Q: The target is cytochrome b-c1 complex subunit 7 from Cyberlindnera jadinii: MASHTSIVKAGDFILRTPVLRSIFVPAAKLFCAYSGYRQLGLKFDDLIHEENPTVQKALSRLPKDEIYARNFRMLTAAQCGITHHLLSADKALKPSEDTPYLLPYLLELEAEAAERVELDNVEVAK

The starting design is an antibody Fv: VH: QVQLVQSGAEVKKPGASVKVSCKASGYNITFRWMHWVRQAPGQGLEWMGYIFPALSYTKYNEKFKGKATMTSDTSASTAYMELSSLRSDDTAVYYCARNYGAGRWGFAYWGQGTTVTVSS VL: DIVMTQSPSTLSASVGDRVTITCKASQSIDDDLAWYQQKPGKAPKLLISDATTLQSGVPSRFSGSGSGTEFTLTISSLQPDDFATYFCQQYITTPRTFGQGTKLEIK

In silico complex, binder last:
């Protein structure tokens, strides 16, 4: 089995403490069922699965400042998960900050592919 | 053969507003970024912001927040930029522009420009 | 904001000359730099993207070089059609910013 990161080791410490585990694990489960990703500091677009080749291509096309900001949000959310603490109300992502920063690139890539197919069909028909 | 054709020149008085149009052909504007760039007389180019029509998602250069409003009409294949509370220093040529491909690239496609003159 | 500074502001040259225009960024922009040519009364024309990639239809006498903070546009043998104003532009982050321009004049 592959080694886990230091984040996993910190999480193991919390789970070894029975009182903390019995309180935080049920609360975290309820949080995932009812609360939004914004309390972890995430944007909606941060939840898009990276496995997809089109998503990987879109990520490679992001402005560098957005890539760095995304990485920071991912680290913040990982810390929240390890400590079983949500961001305070003044630190949580506000709805106005939940910008669709990745979706436009995905849509643009799909449109590019559709245009390519359309041009190929016109050439064949002629 | 992507083409961007802008509306004609405008002469306006201070305090008025103007809405510049940019009609696109040769592609579907719905899923493409449209940028706006201004050039004051005898001056360089300034990026004003962009819109992604499918989501009505806009981002403005801070310099033009409150001055410029970018919108689009995908059924008309047209992007718009409205300038409000015009002043004499808003006199410029305004361009719409599109990236070459998806993502971060130079502007390969430009409208012919729309001259807005603000004078009393 | 990333400041793009071009030099020289004005350049006088003769047909056949080799000319060089420099663009400096206030911080690293990797190779996310474009060069444009603009003639009076016309929209800018994209010459080069990614610091070095020549756009389709642009004559091979145009070339770009550089990365990081310092970039160069070179015209190897100046033609009458090349007298224009040239701009660099970074697109690594927003706001996207342009250099102040270099006016290339016929001598």

How does it sit?

A: With each chain numbered sequentially, heavy-chain Phe31, Trp33, Phe52, Leu55 and Tyr57 cover a largely nonpolar patch between target Thr99 and Ala111, while heavy-chain Arg32 pairs with nearby glutamates. The light chain meets target Lys64 and Asp65. All structures and binding outcomes here are computed, not measured.

Q: Heavy-chain Arg32 forms salt bridges with target Glu108, Glu112 and Glu115, and Gly101 of that chain grazes the first two. Does heavy-chain p.Arg32Asn + p.Gly101Glu make a stronger partner?

A: No, an equivalent one is predicted, so the start stays. Asn32 loses the bridges, but Glu101 forms one with target Arg61, which may compensate.

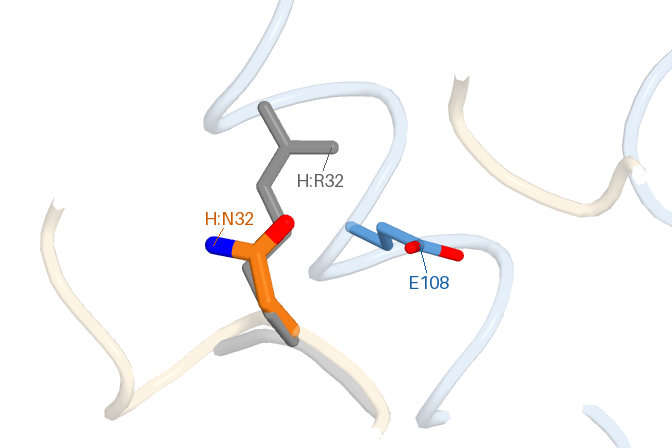
Heavy-chain p.Arg32Asn beside target Glu108, with the old side chain gray, the new orange and the target blue. These views use one predicted model apiece and draw its polar contacts as dashes; the discussion ignores those that don't recur across predictions.

Q: Heavy-chain Tyr27 and Ala54 brush target Glu115 and Leu107, respectively. Is p.Tyr27Arg + p.Ala54Ile an upgrade?

A: No, a predicted downgrade. No reliable pose emerges, so contacts cannot explain it.

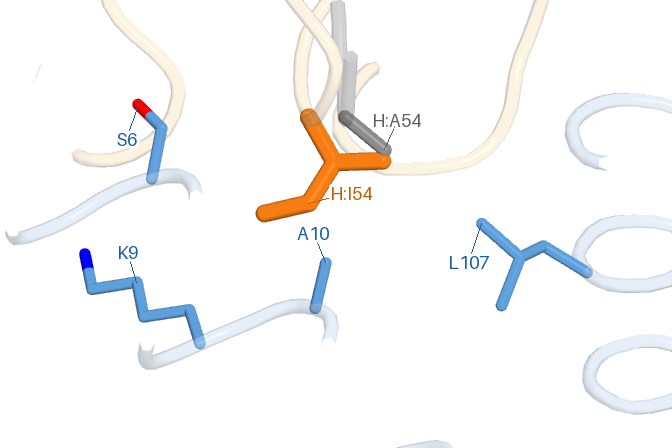
Heavy-chain p.Ala54Ile near target Ser6, Lys9, Ala10 and Leu107.

Q: Heavy-chain Gly101 has only glancing contacts, and light-chain Ile92 rests on target Lys64. Should I prioritize heavy-chain p.Gly101Asn + light-chain p.Ile92Asp?

A: Yes, predicted binding rises, making this the best design so far. Asn101 meets target Glu112, while Asp92 adds a salt bridge and a backbone hydrogen bond to target Lys64. Either substitution could be responsible.

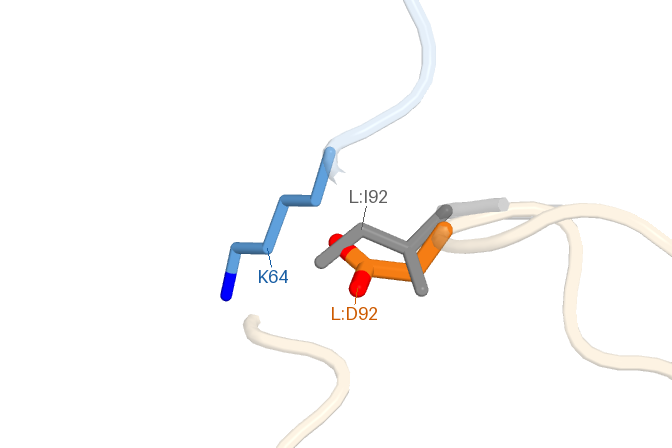
Light-chain p.Ile92Asp beside target Lys64.

Q: Building on that, does heavy-chain p.Ala54Val, where alanine skims target Leu107, give a stronger partner?

A: No, probably a weaker one, as modelled. Valine still scarcely reaches that leucine, and the pose shifts, perhaps because a branched side chain fits poorly.

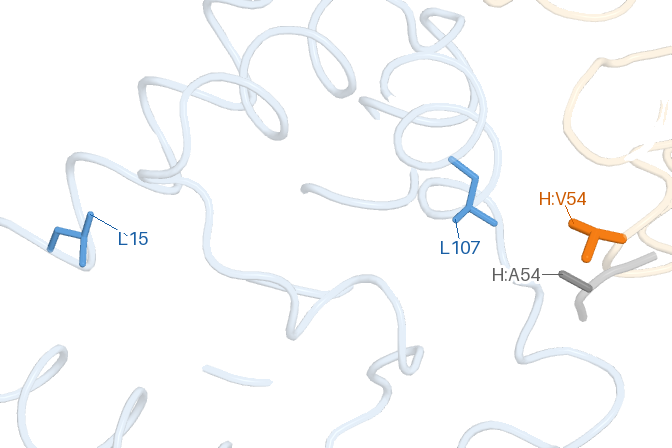
Heavy-chain p.Ala54Val near target Leu15 and Leu107.

Q: Heavy-chain Gly103 grazes target Arg61, and heavy-chain Trp105 lies against it. Is p.Gly103Pro + p.Trp105Arg an upgrade?

A: No, it is computed to be a downgrade. Arg105 hydrogen-bonds to the target Arg61 backbone, but the pose moves and heavy-chain Ala102 loses its bond to that residue. Proline may constrain the loop, though its effect is not isolated.

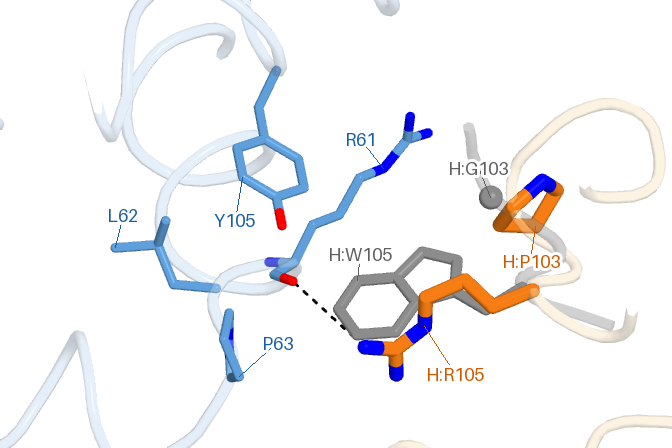
Heavy-chain p.Gly103Pro + p.Trp105Arg near target Arg61, Leu62, Pro63 and Tyr105.

Q: Heavy-chain Trp33 covers target Pro104, Tyr105 and Glu108, while light-chain Asp92 pairs with target Lys64. Should I prioritize heavy-chain p.Trp33Asp + light-chain p.Asp92Trp?

A: No, predicted binding falls sharply, with no dependable pose. Aspartate may be repelled by target Glu108, and tryptophan cannot keep the salt bridge, so both are suspects.

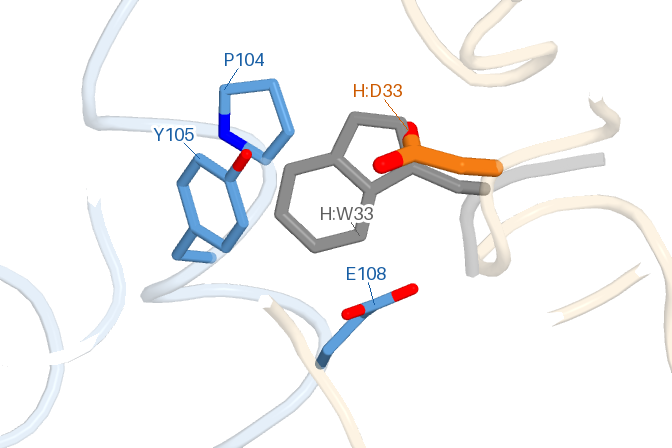
Heavy-chain p.Trp33Asp near target Pro104, Tyr105 and Glu108.

Q: Light-chain Thr94 has a backbone hydrogen bond with target Asp65. Does p.Thr94Lys make a stronger partner?

A: No, a weaker one is expected. Lysine only brushes target Pro63 and Asp65, and several heavy-chain contacts disappear. Despite its complementary charge, it may be too long to fit here.

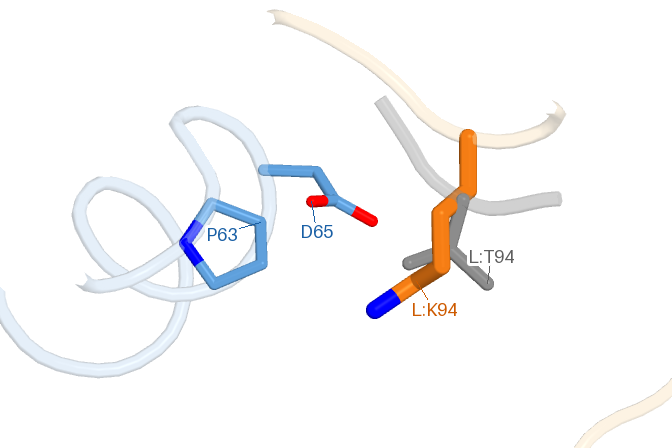
Light-chain p.Thr94Lys near target Pro63 and Asp65.

Q: Heavy-chain Phe31 contacts target Leu107 and Ala111, and heavy-chain Phe52 contacts target Pro104 and Leu107. Is p.Phe31Asn + p.Phe52Trp an upgrade?

A: No, a large predicted downgrade, leaving the pose uncertain. Asparagine may sacrifice nonpolar packing, or tryptophan may crowd the helix.

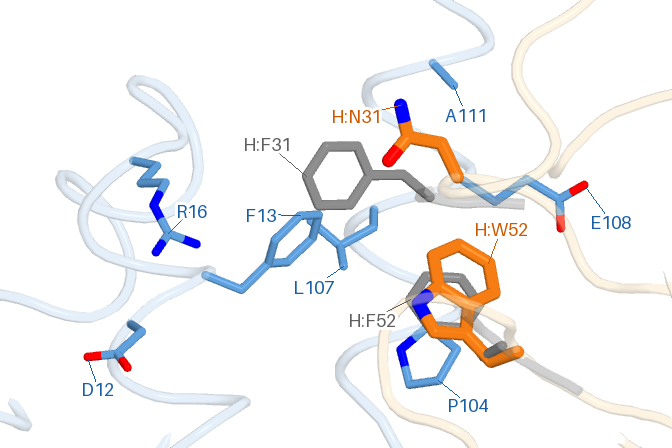
Heavy-chain p.Phe31Asn + p.Phe52Trp with target residues including Pro104, Leu107 and Ala111.

Q: Heavy-chain Trp33 still covers target Pro104, Tyr105 and Glu108, and heavy-chain Asn101 touches target Glu112. Does p.Trp33Tyr + p.Asn101Arg deserve priority?

A: Not particularly; predicted binding is about unchanged. Tyr33 keeps the packing and adds a backbone hydrogen bond with target Glu108, but Arg101 approaches the like-charged target Arg61. These effects may cancel.

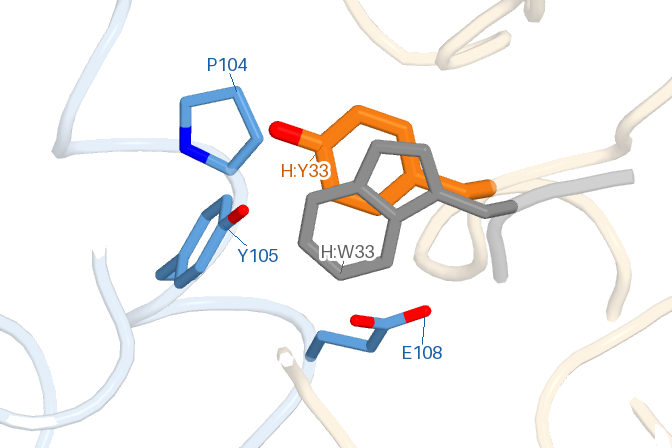
Heavy-chain p.Trp33Tyr beside target Pro104, Tyr105 and Glu108.

Q: Heavy-chain Tyr57 lies on target Thr99 and Pro100; heavy-chain Ala102 makes backbone hydrogen bonds with target Arg61 and Glu112. Does p.Tyr57Glu + p.Ala102Ser give a stronger partner?

A: No, a comparable one by prediction, so it is not kept. Glu57 retains target Pro100, and Ser102 bonds to target Arg61. A shifted pose brings heavy-chain Asn28 onto target Val8, Ala10 and Phe13, possibly offsetting lost contacts.

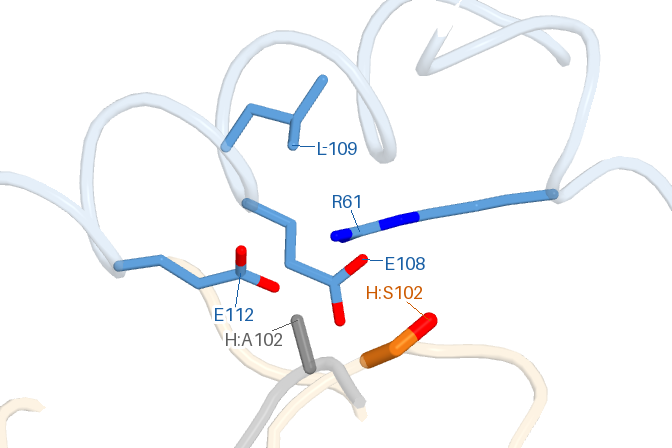
Heavy-chain p.Ala102Ser among target Arg61, Glu108, Leu109 and Glu112.

Q: Heavy-chain Trp105 leans on target Arg61, and light-chain Asp92 bridges to target Lys64. Is heavy-chain p.Trp105Pro + light-chain p.Asp92Tyr an upgrade?

A: Yes, a predicted upgrade, and now the best design so far. Pro105 makes no lasting contact. Tyr92 keeps the packing and backbone bond with target Lys64 and hydrogen-bonds to target Tyr68, suggesting the salt bridge is dispensable.

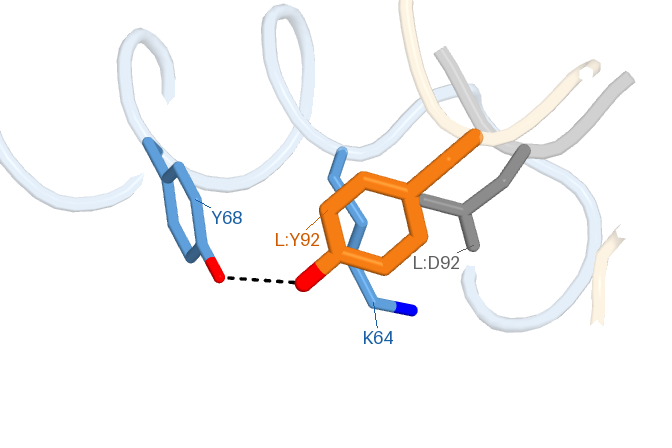
Light-chain p.Asp92Tyr beside target Lys64 and Tyr68.

Q: In that mutant, heavy-chain Trp33 touches target Pro104 and Tyr105. Should I prioritize p.Trp33Val?

A: There is no particular reason to; computed binding is similar, and tryptophan stays. Valine instead meets target Glu108 through packing and a backbone hydrogen bond, so a ring seems optional.

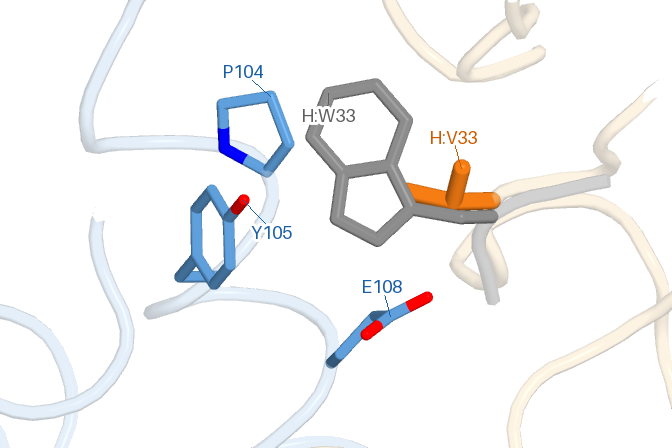
Heavy-chain p.Trp33Val near target Pro104, Tyr105 and Glu108.

Q: Heavy-chain Trp33 thus keeps its contacts, while light-chain Thr94 touches target Pro63 and hydrogen-bonds to target Asp65. Does heavy-chain p.Trp33Asp + light-chain p.Thr94Phe make a stronger partner?

A: No, a far weaker one is predicted, without a trustworthy pose. Aspartate again puts charge by a nonpolar patch, and phenylalanine lacks threonine's hydroxyl; either might be costly.

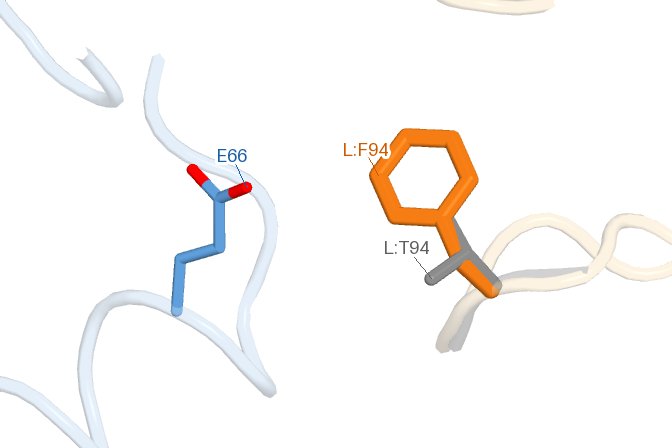
Light-chain p.Thr94Phe near target Glu66.

Q: With heavy-chain Trp33 on target Pro104 and Tyr105, and heavy-chain Pro105 largely unengaged, is p.Trp33Phe + p.Pro105Arg an upgrade?

A: Yes, a slight one as modelled, and it becomes the best design so far. Phe33 keeps both contacts and adds target Glu108, while Arg105 bonds to the target Arg61 backbone. Both may contribute.

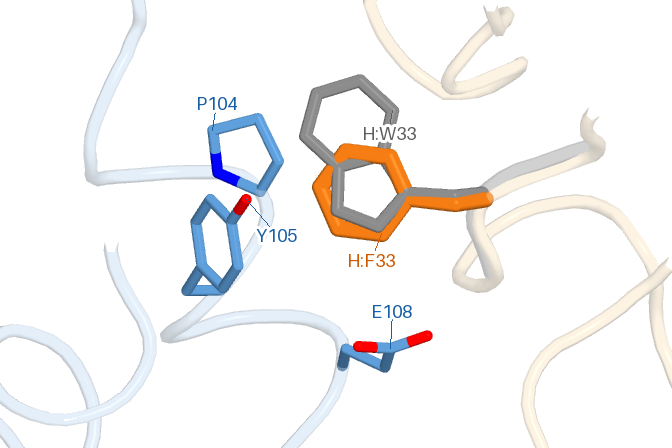
Heavy-chain p.Trp33Phe beside target Pro104, Tyr105 and Glu108.

Q: Light-chain Tyr92 now holds target Lys64 through packing and a backbone bond. Should I prioritize p.Tyr92Trp?

A: No, expected binding drops steeply. Tryptophan still touches that lysine, but the backbone bond disappears, as does the one between light-chain Thr94 and target Asp65. The larger ring may displace the loop.

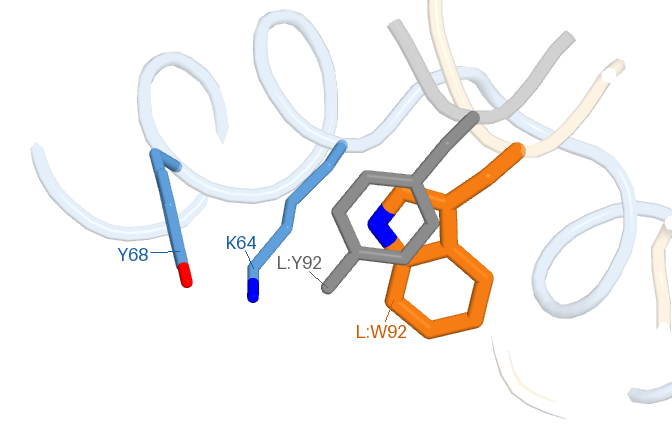
Light-chain p.Tyr92Trp beside target Lys64 and Tyr68.

Q: Heavy-chain Tyr57 spans target Thr99, Pro100 and Pro104, and heavy-chain Arg105 bonds to target Arg61. Does p.Tyr57Asp + p.Arg105Trp give a stronger partner?

A: No, the prediction is a weaker one. The pose shifts, Asp57 retains only target Pro100, and Trp105 trades the hydrogen bond for packing. Either loss could matter.

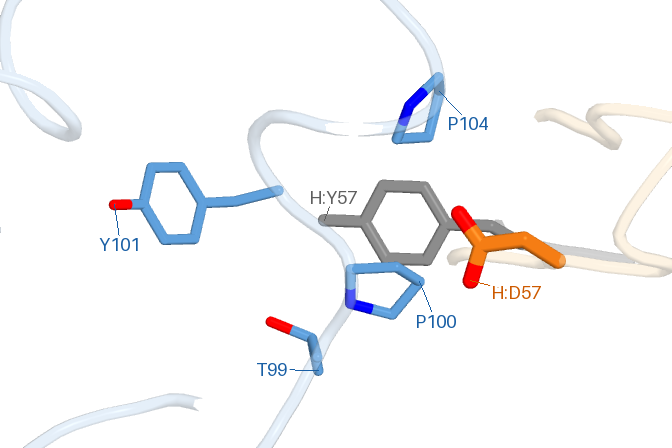
Heavy-chain p.Tyr57Asp near target Thr99, Pro100, Tyr101 and Pro104.

Q: Light-chain Thr93 sits against target Asp65. Is p.Thr93Trp an upgrade?

A: Yes, a computed upgrade, making it the best design so far. Tryptophan covers target Lys64 as well as Asp65, and its broad ring plausibly buries more surface.

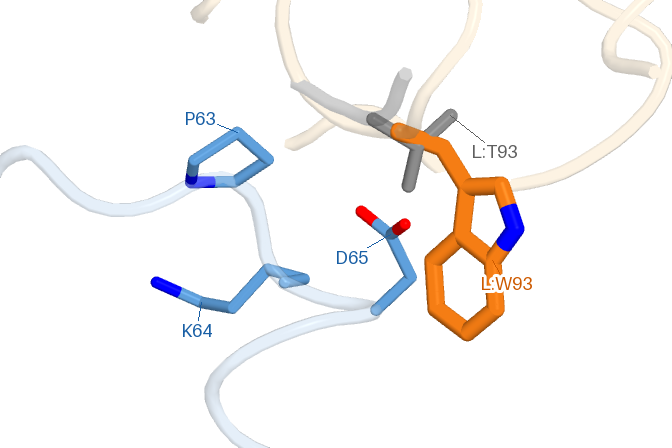
Light-chain p.Thr93Trp beside target Pro63, Lys64 and Asp65.

Q: Heavy-chain Phe33 rests on target Pro104, Tyr105 and Glu108. Should I prioritize p.Phe33Tyr?

A: No, predicted binding falls. Tyrosine touches the same residues, so local contacts do not explain it. Elsewhere, heavy-chain Tyr57 loses target Pro104 and heavy-chain Lys59 loses its salt bridge to target Glu66, which may contribute.

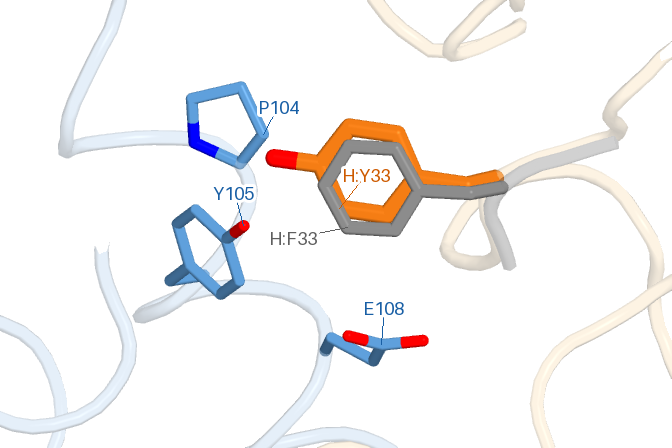
Heavy-chain p.Phe33Tyr beside target Pro104, Tyr105 and Glu108.

Q: Which mutant is best overall?

A: The one carrying heavy-chain p.Trp33Phe + p.Gly101Asn + p.Trp105Arg and light-chain p.Ile92Tyr + p.Thr93Trp relative to the start. It is predicted to bind far better, with a confidently modelled interface.

Its sequence is: VH: QVQLVQSGAEVKKPGASVKVSCKASGYNITFRFMHWVRQAPGQGLEWMGYIFPALSYTKYNEKFKGKATMTSDTSASTAYMELSSLRSDDTAVYYCARNYNAGRRGFAYWGQGTTVTVSS VL: DIVMTQSPSTLSASVGDRVTITCKASQSIDDDLAWYQQKPGKAPKLLISDATTLQSGVPSRFSGSGSGTEFTLTISSLQPDDFATYFCQQYYWTPRTFGQGTKLEIK

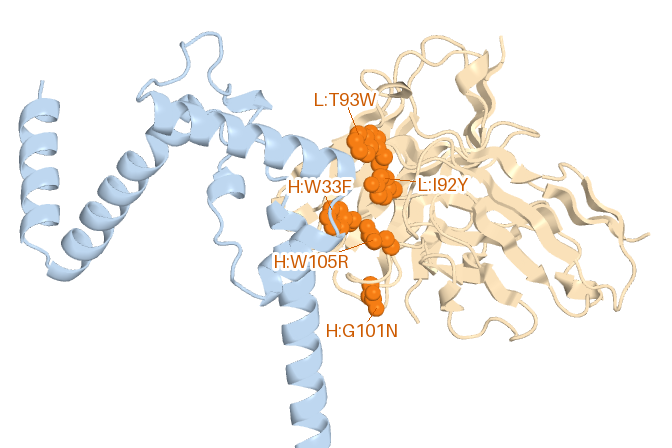
The whole final complex, with the target pale blue, the binder pale orange and side chains differing from the start as orange spheres.

Q: What does this target want from a binder?

A: The predictions favor nonpolar cover over target Pro100, Pro104, Tyr105 and Leu107, supplied by heavy-chain Phe31, Phe33, Phe52, Leu55 and Tyr57. At heavy-chain position 33, valine matches tryptophan in one setting and phenylalanine beats tyrosine in another.

Around that patch, they favor polar partners: heavy-chain Arg32 for target Glu108, Glu112 and Glu115, heavy-chain Lys59 for target Glu66, and heavy-chain Arg105 for the target Arg61 backbone, although none is tested alone. The small heavy-chain Ala102 fits against target Glu108 and Leu109. At target Lys64 and Asp65, they favor light-chain Tyr92, Trp93 and Thr94, which combine aromatic packing with backbone hydrogen bonds.

They disfavor tryptophan at light-chain 92, lysine at light-chain 94 and probably valine at heavy-chain 54. Aspartate at heavy-chain 33 or 57, proline at heavy-chain 103, phenylalanine at light-chain 94 and replacing heavy-chain Phe31 and Phe52 together also look risky, though that evidence comes only from paired substitutions.